Client: My target is a bacterial HTH MarR-type domain-containing protein, with this sequence: MPTQEPIGLLVAVVRRRIKQAVSTMVREHDLSPQQFWTLVAIAKHEGVSLRELAELQRMDQPTACRVVAALARRRLVHSGADPADRRRSRLVLTPSGRSLAERLAPIAAAVRSAVEAGLTPSERTAVVAGLRKVIANLENSQVGSAKGSPLPGIDNR

My starting binder is this nanobody: QVQLVESGGGLVQAGGSLRLSCAASGSISSFRYMGWYRQAPGKERELVAAIFKTLGMTYYADSVKGRFTISRDNAKNTVYLQMNSLKPEDTAVYYCAADKRGSPYFYWGQGTQVTVSS

Folding the sequences together gives this model.
């Protein structure tokens, strides 16, 4: 009978391996992996607010702000007024940001393809659905947590 | 300064094969990756396949997986796209593209027409 590995260990390994691959591929563009994925996300969802971007990336808003500020300092992204509501700002690519995102798109596509290699459409759907449930469980459990315990076997060393 | 020249396009029956070539005027070892895009009339240009310097990693669009193979020959400064089991929907102008280290520009060839008749 096959040994069932803990889901938390598998997630940590997957996260680490994706980060390693991205880091290797984008180092020559002077981007961190986080800056890379954020720029790609803005390119895919032009017009999102900082809050919406943080939600899409499942990152806290201070981190999203810091990453977007770094991209803005490089003149890759800027905030524009929302045409439908001038009190809201929307993230858009500058011409330089759009050019760089175009050059990065093959890298993003390659990483995504490598992650999903060998998965059938039904397996992909099941993995996504399962991971969404796990995320929801952890978010719901944070109600009682002034400090959460790390999952066993997850170590960033 | 860098020139990319595509060749190998043409008219072919459905189910047939073509091999596209992209010759670079300089060493392709300086490119982070090279790839093939295609653009059908009235449609946006789409990435079809790419080959990366890093670990020889490759990418294929879902529509061509299992049918197309990208490869490179560093000695000839050339990247190839072997296209098998061609379908009418593969009809497009195919462009070679490259991302060179130290350049802010994506380099493009002039394109080569591939037409697949049913």
């Amino acid at each position: 009978m096959p040994t069932q590995e803990p889901i938390g260990l598998l997630v940590a390994v997957v996260r680490r391996r994706i980060k390693q691959a991205v880091s290797t591929m984008v180092r020559e563009h002077d981007l961190s992996p986080q800056q890379f994925w954020t720029l790609v996300a803005i390119a895919k969802h032009e017009g999102v607010s900082l809050r919406e971007l943080a939600e899409l990336q499942r990152m806290d808003q201070p981190t999203a702000c810091r990453v977007v500020a770094a991209l803005a300092r490089r003149r890759l992204v800027h905030s524009g007024a929302d045409p439908a509501d001038r009190r809201r700002s929307r993230l858009v690519l500058t011409p330089s940001g759009r050019s760089l995102a175009e050059r990065l798109a093959p890298i993003a596509a390659a990483v995504r393809s490598a992650v999903e290699a060998g998965l059938t459409p039904s397996e992909r759907t099941a993995v996504v659905a399962g991971l969404r449930k796990v995320i929801a469980n952890l978010e719901n459990s944070q109600v009682g947590s002034a400090k959460g315990s790390p999952l066993p076997g997850i170590d960033n060393r | 300064q860098v020139q990319l020249v595509e060749s190998g396009g043409g008219l072919v029956q459905a189910g047939g094969s073509l091999r596209l070539s992209c010759a670079a005027s300089g060493s392709i070892s300086s490119f982070r990756y090279m790839g093939w895009y295609r653009q059908a009339p009235g449609k946006e240009r789409e990435l079809v396949a790419a080959i990366f310097k890093t670990l020889g990693m490759t990418y294929y669009a879902d529509s061509v997986k299992g049918r197309f193979t990208i490869s490179r020959d560093n000695a000839k400064n050339t990247v190839y796209l072997q296209m098998n089991s061609l379908k009418p929907e593969d009809t497009a102008v195919y462009y070679c593209a490259a991302d060179k280290r130290g350049s802010p520009y994506f380099y493009w060839g002039q394109g080569t027409q591939v037409t697949v008749s049913s």

Where does it sit?

Consultant: On a helical surface of the target, spanning A21 to H29 and S99 to S113. Numbering is sequential along each chain, with no antibody scheme. All structures and binding effects here come from computation rather than measurement. Each step is compared with the parent sequence, meaning the best design so far.

Client: The first step is T54K in CDR2, where the threonine only grazes target T24 and M25. How does it compare in affinity?

Consultant: It is predicted to outperform the start, and becomes the parent sequence. K54 lies against target T24 and hydrogen-bonds to its backbone, while binder L55 settles onto target A21, T24 and M25. The longer side chain probably helps anchor the loop.

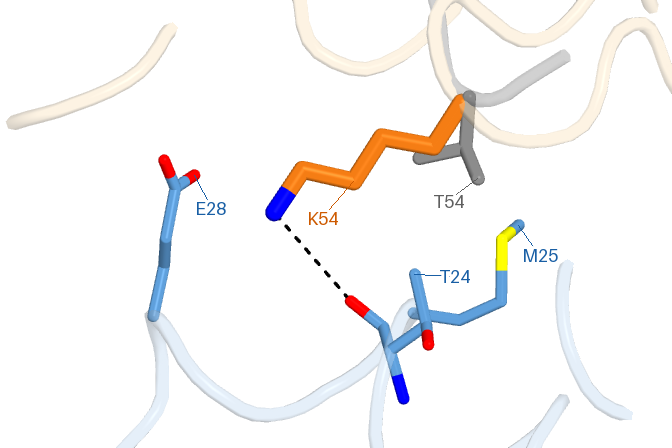
T54K beside target T24, M25 and E28, with the old side chain gray, the new one orange and the target's residues blue. These views use one predicted model apiece and draw its polar contacts as dashes; the text goes by what most predictions agree on, which may be fewer bonds.

Client: Binder L55 now rests on target A21, T24 and M25. Could L55Y give a tighter hold?

Consultant: No, the modelled hold is far looser. Tyrosine just brushes target T24, binder K54 loses its hydrogen bond, and binder M57 leaves target V111. The ring seems to fit poorly where leucine nestles.

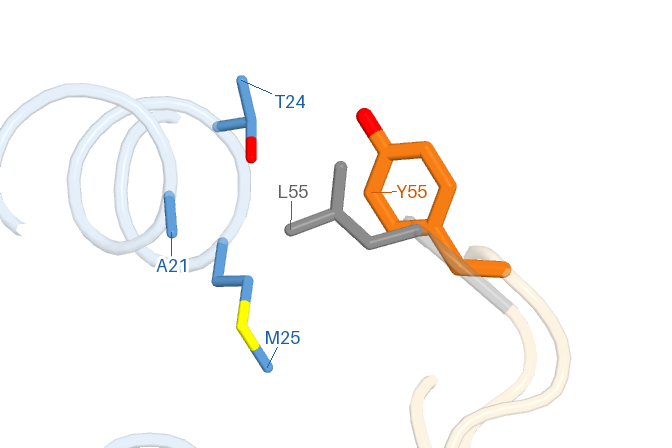
L55Y with target A21, T24 and M25.

Client: Binder F52 in CDR2 covers target M25, P106, I107 and A110. In CDR3, D99 forms a salt bridge with target R103, and P104's backbone hydrogen-bonds to target S99 and R103. Is F52D+D99N+P104L an improvement?

Consultant: No, a large predicted step backward, with no reliable placement of the binder. Putting a charge on a hydrophobic patch and removing a salt bridge could both hurt, but the edits cannot be judged separately.

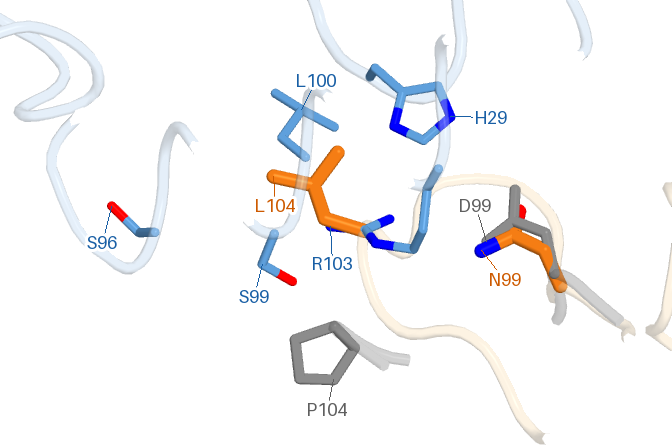
P104L and D99N laid onto the parent's pose, near target H29, S99, L100 and R103.

Client: I'm thinking about F52Y+D99N, changing that same ring and salt bridge. Worth it?

Consultant: Probably not; binding is predicted to fall sharply, and the pose is again uncertain. Tyrosine's hydroxyl may be unwelcome on the hydrophobic patch, or the lost charge may be the problem.

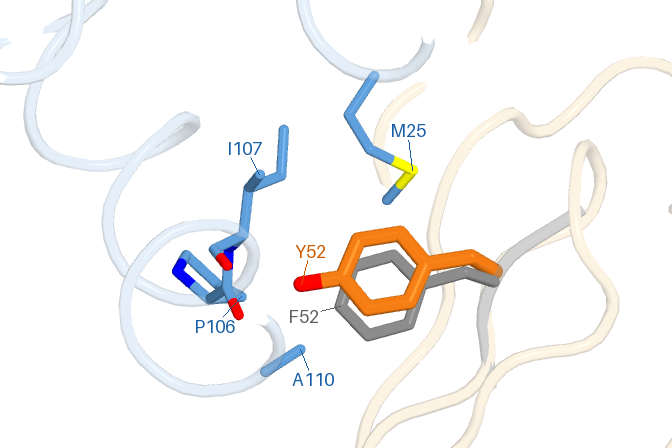
F52Y laid onto the parent's pose, with target M25, P106, I107 and A110.

Client: Binder F106 in CDR3 leans on target E102 and R103. F106R: keep or toss?

Consultant: Toss; computed binding worsens greatly. Arginine hydrogen-bonds to the backbone of target R103, but the ring's packing goes, as does the salt bridge from binder R101 to target E28. This spot likely wants a nonpolar group against the target's long side chains.

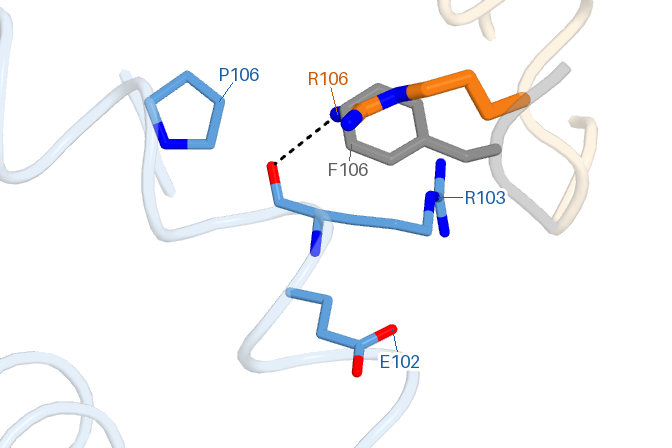
F106R with target E102, R103 and P106.

Client: Is binding enhanced by L55Y+R101K? The leucine contacts target A21, T24 and M25, and the CDR3 arginine pairs with target E28.

Consultant: No, it is predicted to be much diminished. K101 preserves the salt bridge, but Y55 touches only target M25 and binder K54 loses its hydrogen bond. Since L55Y does badly alone, it is the likelier cause.

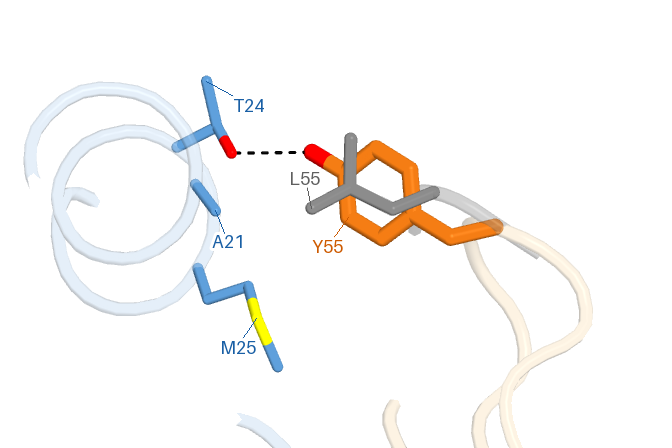
L55Y, from the paired edit, with target A21, T24 and M25.

Client: How does F106E compare in affinity, replacing the ring that lies on target E102 and R103?

Consultant: It falls far short of the parent sequence in the predictions, with no dependable pose. Glutamate might pair with target R103, but it also faces target E102. Both charges do poorly here, which suggests that nonpolar contact matters more.

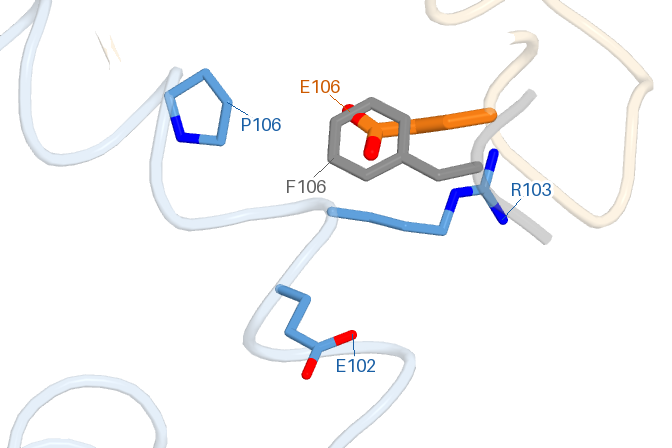
F106E with target E102, R103 and P106.

Client: In CDR1, R32 pairs with target E28 and touches H29, while Y33 rests on target P106. In CDR2, Y59 covers target A109, A110 and S113. Could R32P+Y33L+Y59L tighten the hold?

Consultant: No, a looser hold is expected. P32 hardly reaches target E28, L33 stays on target P106, and L59 trades target S113 for P106. Binder K54's hydrogen bond also disappears. Lost polar contacts may contribute, though no single edit can be blamed.

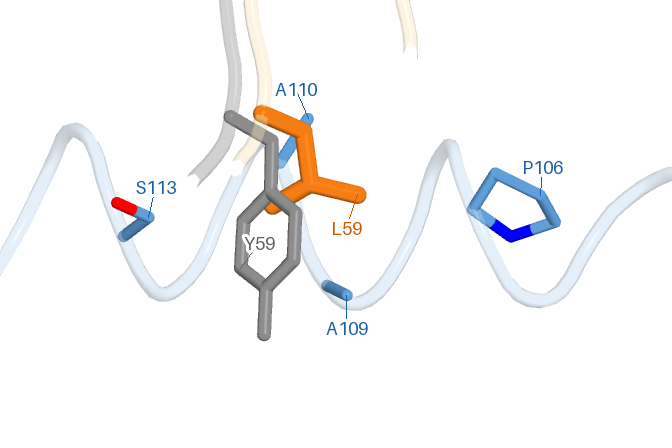
Y59L with target P106, A109, A110 and S113.

Client: Binder K54 lies on target T24 and bonds to its backbone. Is K54Y an improvement?

Consultant: No, the prediction is a step backward. Tyrosine spreads over target A21, T24 and M25, but the hydrogen bond goes. Binder L55 loses target A21 and T24, and binder F52 loses target M25. The ring apparently takes over surface its neighbours already use.

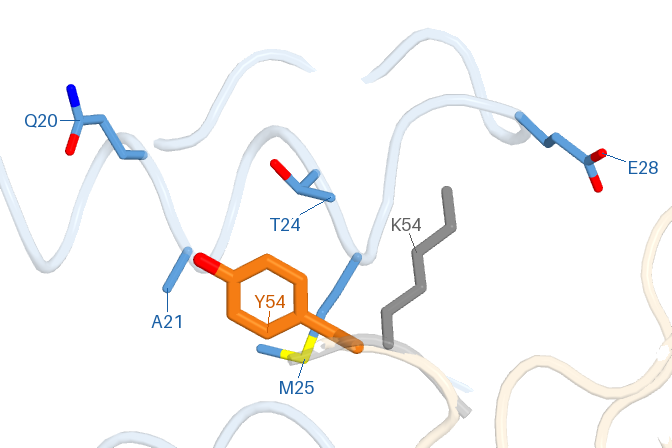
K54Y with target A21, T24, M25 and E28.

Client: What about F106G, removing the side chain that sits on target E102 and R103? Worth it?

Consultant: Probably not; binding is predicted to drop. Glycine scarcely meets target R103, and binder P104 loses its backbone bond to target S99. The cost is smaller than with either charge, so an empty spot seems more tolerable than a charged one.

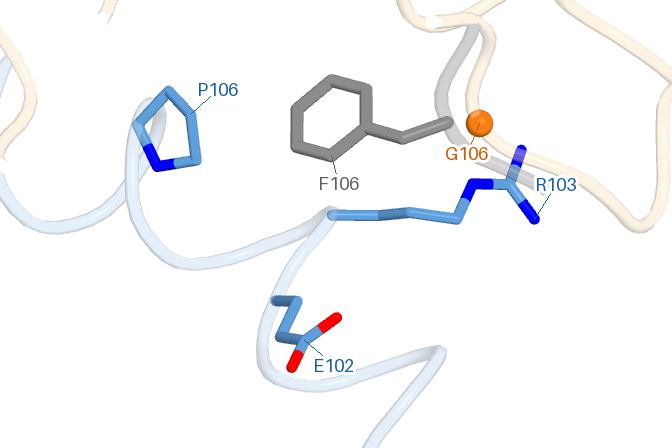
F106G with target E102, R103 and P106.

Client: K54H replaces the lysine bonded to target T24's backbone. Keep or toss?

Consultant: Toss; modelled binding is far worse. Histidine touches target T24 and M25 without that bond, and binder L55 loses its packing altogether. As with tyrosine, a ring here seems to unseat the neighbouring leucine.

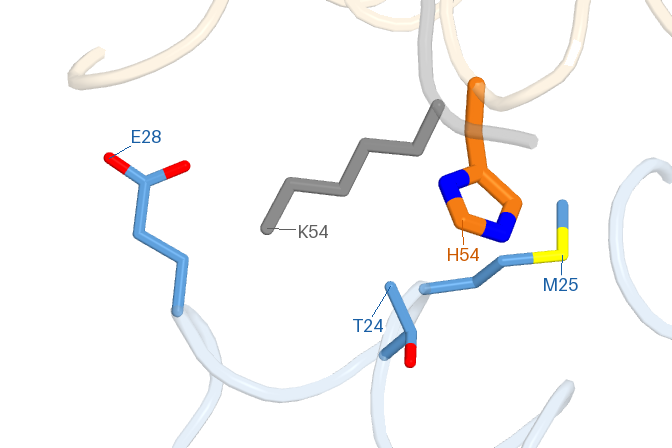
K54H with target T24, M25 and E28.

Client: Binder Y59 lies across target A109, A110 and S113. Is binding enhanced by Y59W?

Consultant: No, it is greatly diminished in the predictions, and no trustworthy pose emerges. Those small target residues probably let the helix come close, leaving little room for tryptophan, though there are no contacts to confirm that.

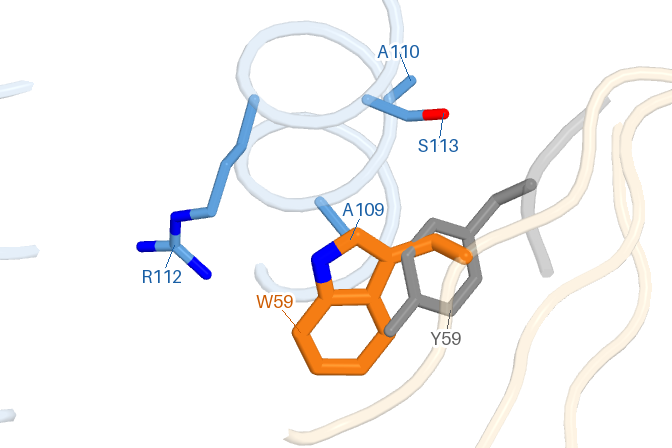
Y59W with target A109, A110, R112 and S113.

Client: Binder R32 pairs with target E28 and touches H29, but sits near the like charge of target R103. T58 in CDR2 has no steady contact, and S103 in CDR3 skims target R103. How does R32S+T58I+S103A compare?

Consultant: It outperforms the parent sequence in predicted affinity and replaces it. S32 hydrogen-bonds to target E28, A103's backbone bonds to target R103, and I58 still makes no lasting contact. Relief of charge repulsion is plausible, but the credit belongs to the set.

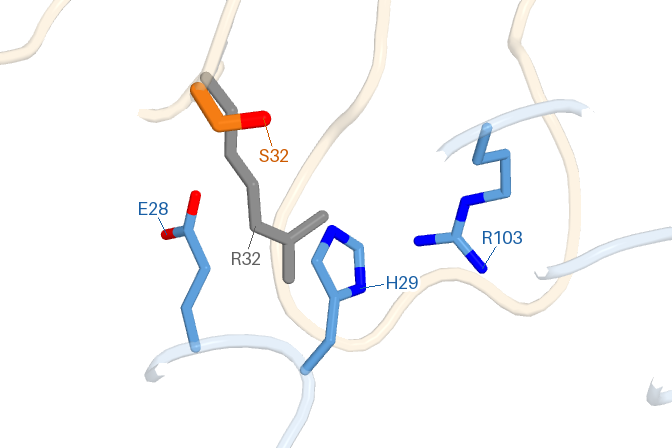
R32S with target E28, H29 and R103.

Client: Binder Y105 in CDR3 only brushes target S99 and R103. Could Y105G give a tighter hold?

Consultant: Yes, the computed hold is tighter, so this edit is carried forward. Glycine makes just as little contact. Binder F106 gains target P106, while binder Y33 loses a hydrogen bond to target R103's backbone. Shedding the ring may let the loop settle, but the contacts don't clearly explain the gain.

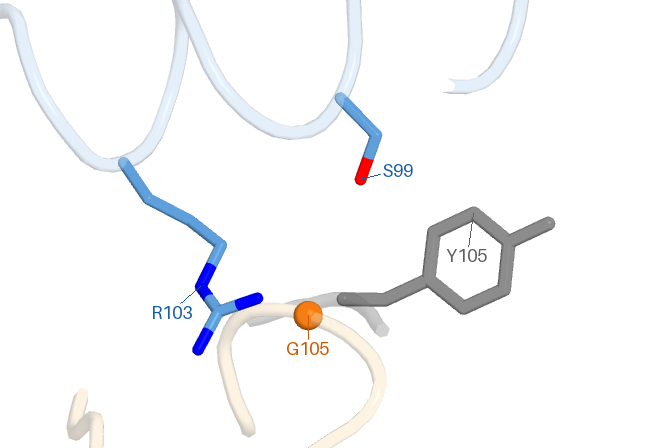
Y105G with target S99 and R103.

Client: Binder P104 now sits only loosely by target S99 and R103, and binder F106 contacts target E102, R103 and P106. Is P104T+F106L an improvement?

Consultant: Yes, a predicted improvement, and the new parent sequence. T104's backbone bonds to target S99, and L106 keeps the packing on target E102 and R103. Binder Y33 and K100 gain hydrogen bonds to target R103, and binder K54 gains a salt bridge to target E28. Replacing proline may free the backbone while leucine maintains nonpolar contact, but neither edit is tested alone.

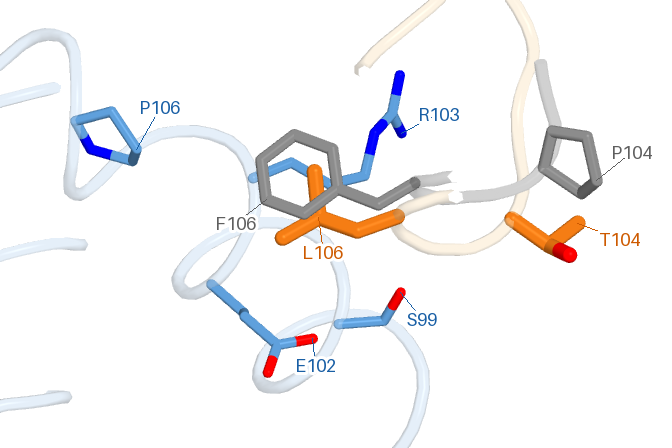
F106L and P104T with target S99, E102, R103 and P106.

Client: I'm thinking about G105R, where the glycine has little contact with target S99 and R103. Worth it?

Consultant: Not for binding; no real change is expected, so the parent sequence stays. Arginine hardly engages those residues either. Since it does as well as glycine, the earlier gain probably reflects losing tyrosine more than gaining flexibility.

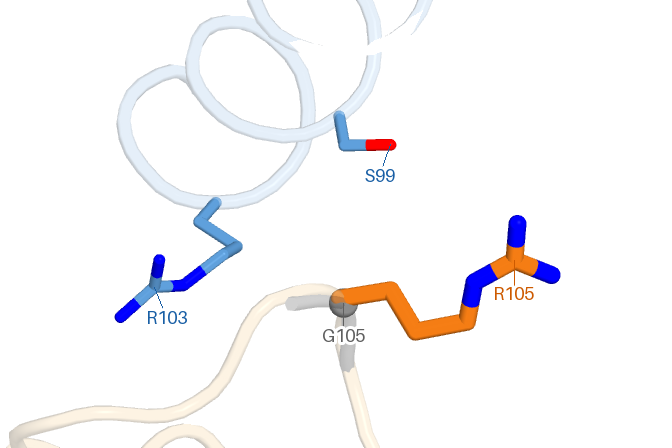
G105R with target S99 and R103.

Client: Binder K100 in CDR3 bonds to target R103 through its own backbone. K100Q: keep or toss?

Consultant: Either; predicted binding is about the same, and the lysine stays. Q100 makes the same backbone bond, which presumably depends little on the side chain.

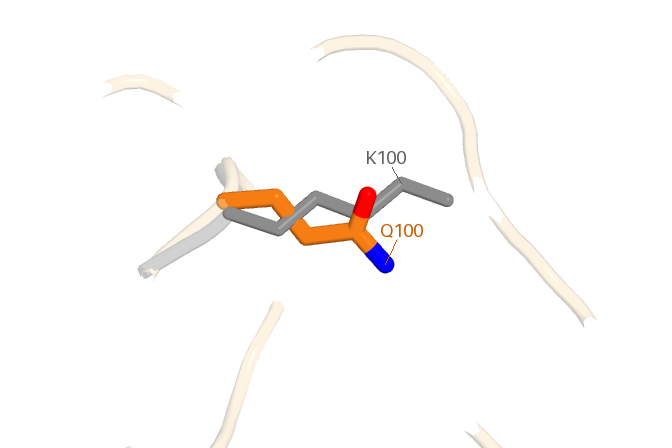
K100Q, with no target residue close enough to be drawn.

Client: Is binding enhanced by G105E, at the glycine that skims target S99 and R103?

Consultant: No, it is essentially unaltered in the predictions, and glycine is retained. Glutamate remains at the fringe, although binder T104 loses its bond to target S99. This position appears indifferent to charge.

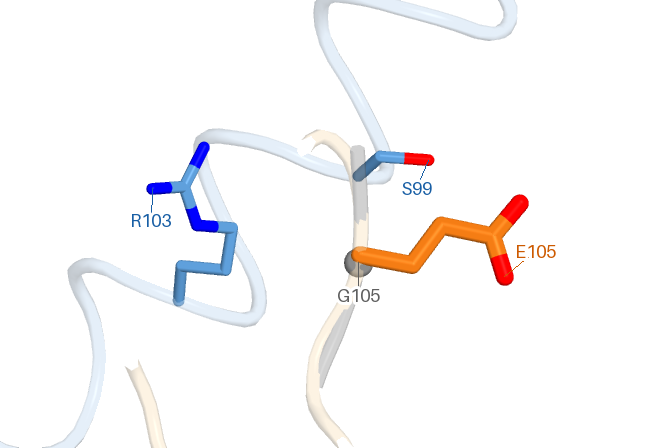
G105E with target S99 and R103.

Client: Which design comes out best overall?

Consultant: The one carrying R32S+T54K+T58I+S103A+P104T+Y105G+F106L. It is predicted to bind far better than the start, with a confidently modelled interface. Its sequence is: QVQLVESGGGLVQAGGSLRLSCAASGSISSFSYMGWYRQAPGKERELVAAIFKKLGMIYYADSVKGRFTISRDNAKNTVYLQMNSLKPEDTAVYYCAADKRGATGLYWGQGTQVTVSS

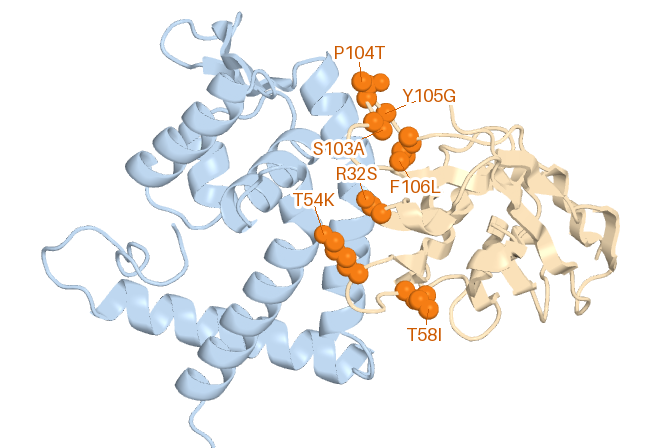
The final complex, with the target pale blue, the binder pale orange and the side chains that differ from the start as orange spheres.

Client: So what does this target want from a binder?

Consultant: The predictions favor a close-fitting hydrophobic centre. Binder F52, L55 and M57 cover target A21, M25, P106, I107, A110 and V111, with binder Y33 and L47 on target P106 and binder Y59 along target A109, A110 and S113. Binder position 106 wants a nonpolar side chain, leucine or phenylalanine, against target E102 and R103.

Around that centre, they favor well-placed polar groups. Binder K54 reaches target T24's backbone and E28, and binder S32 also bonds to target E28. Target R103 is met by binder D99's negative charge and by hydrogen bonds from binder Y33 and the CDR3 backbone. Binder position 100 accepts lysine or glutamine, and 105 accepts glycine or either charge.

They disfavor tyrosine or histidine at binder position 54, tyrosine at 55 or 105, tryptophan at 59, and a charge or glycine at 106. Changing binder F52 and D99 together is also best avoided, although their separate contributions remain unresolved.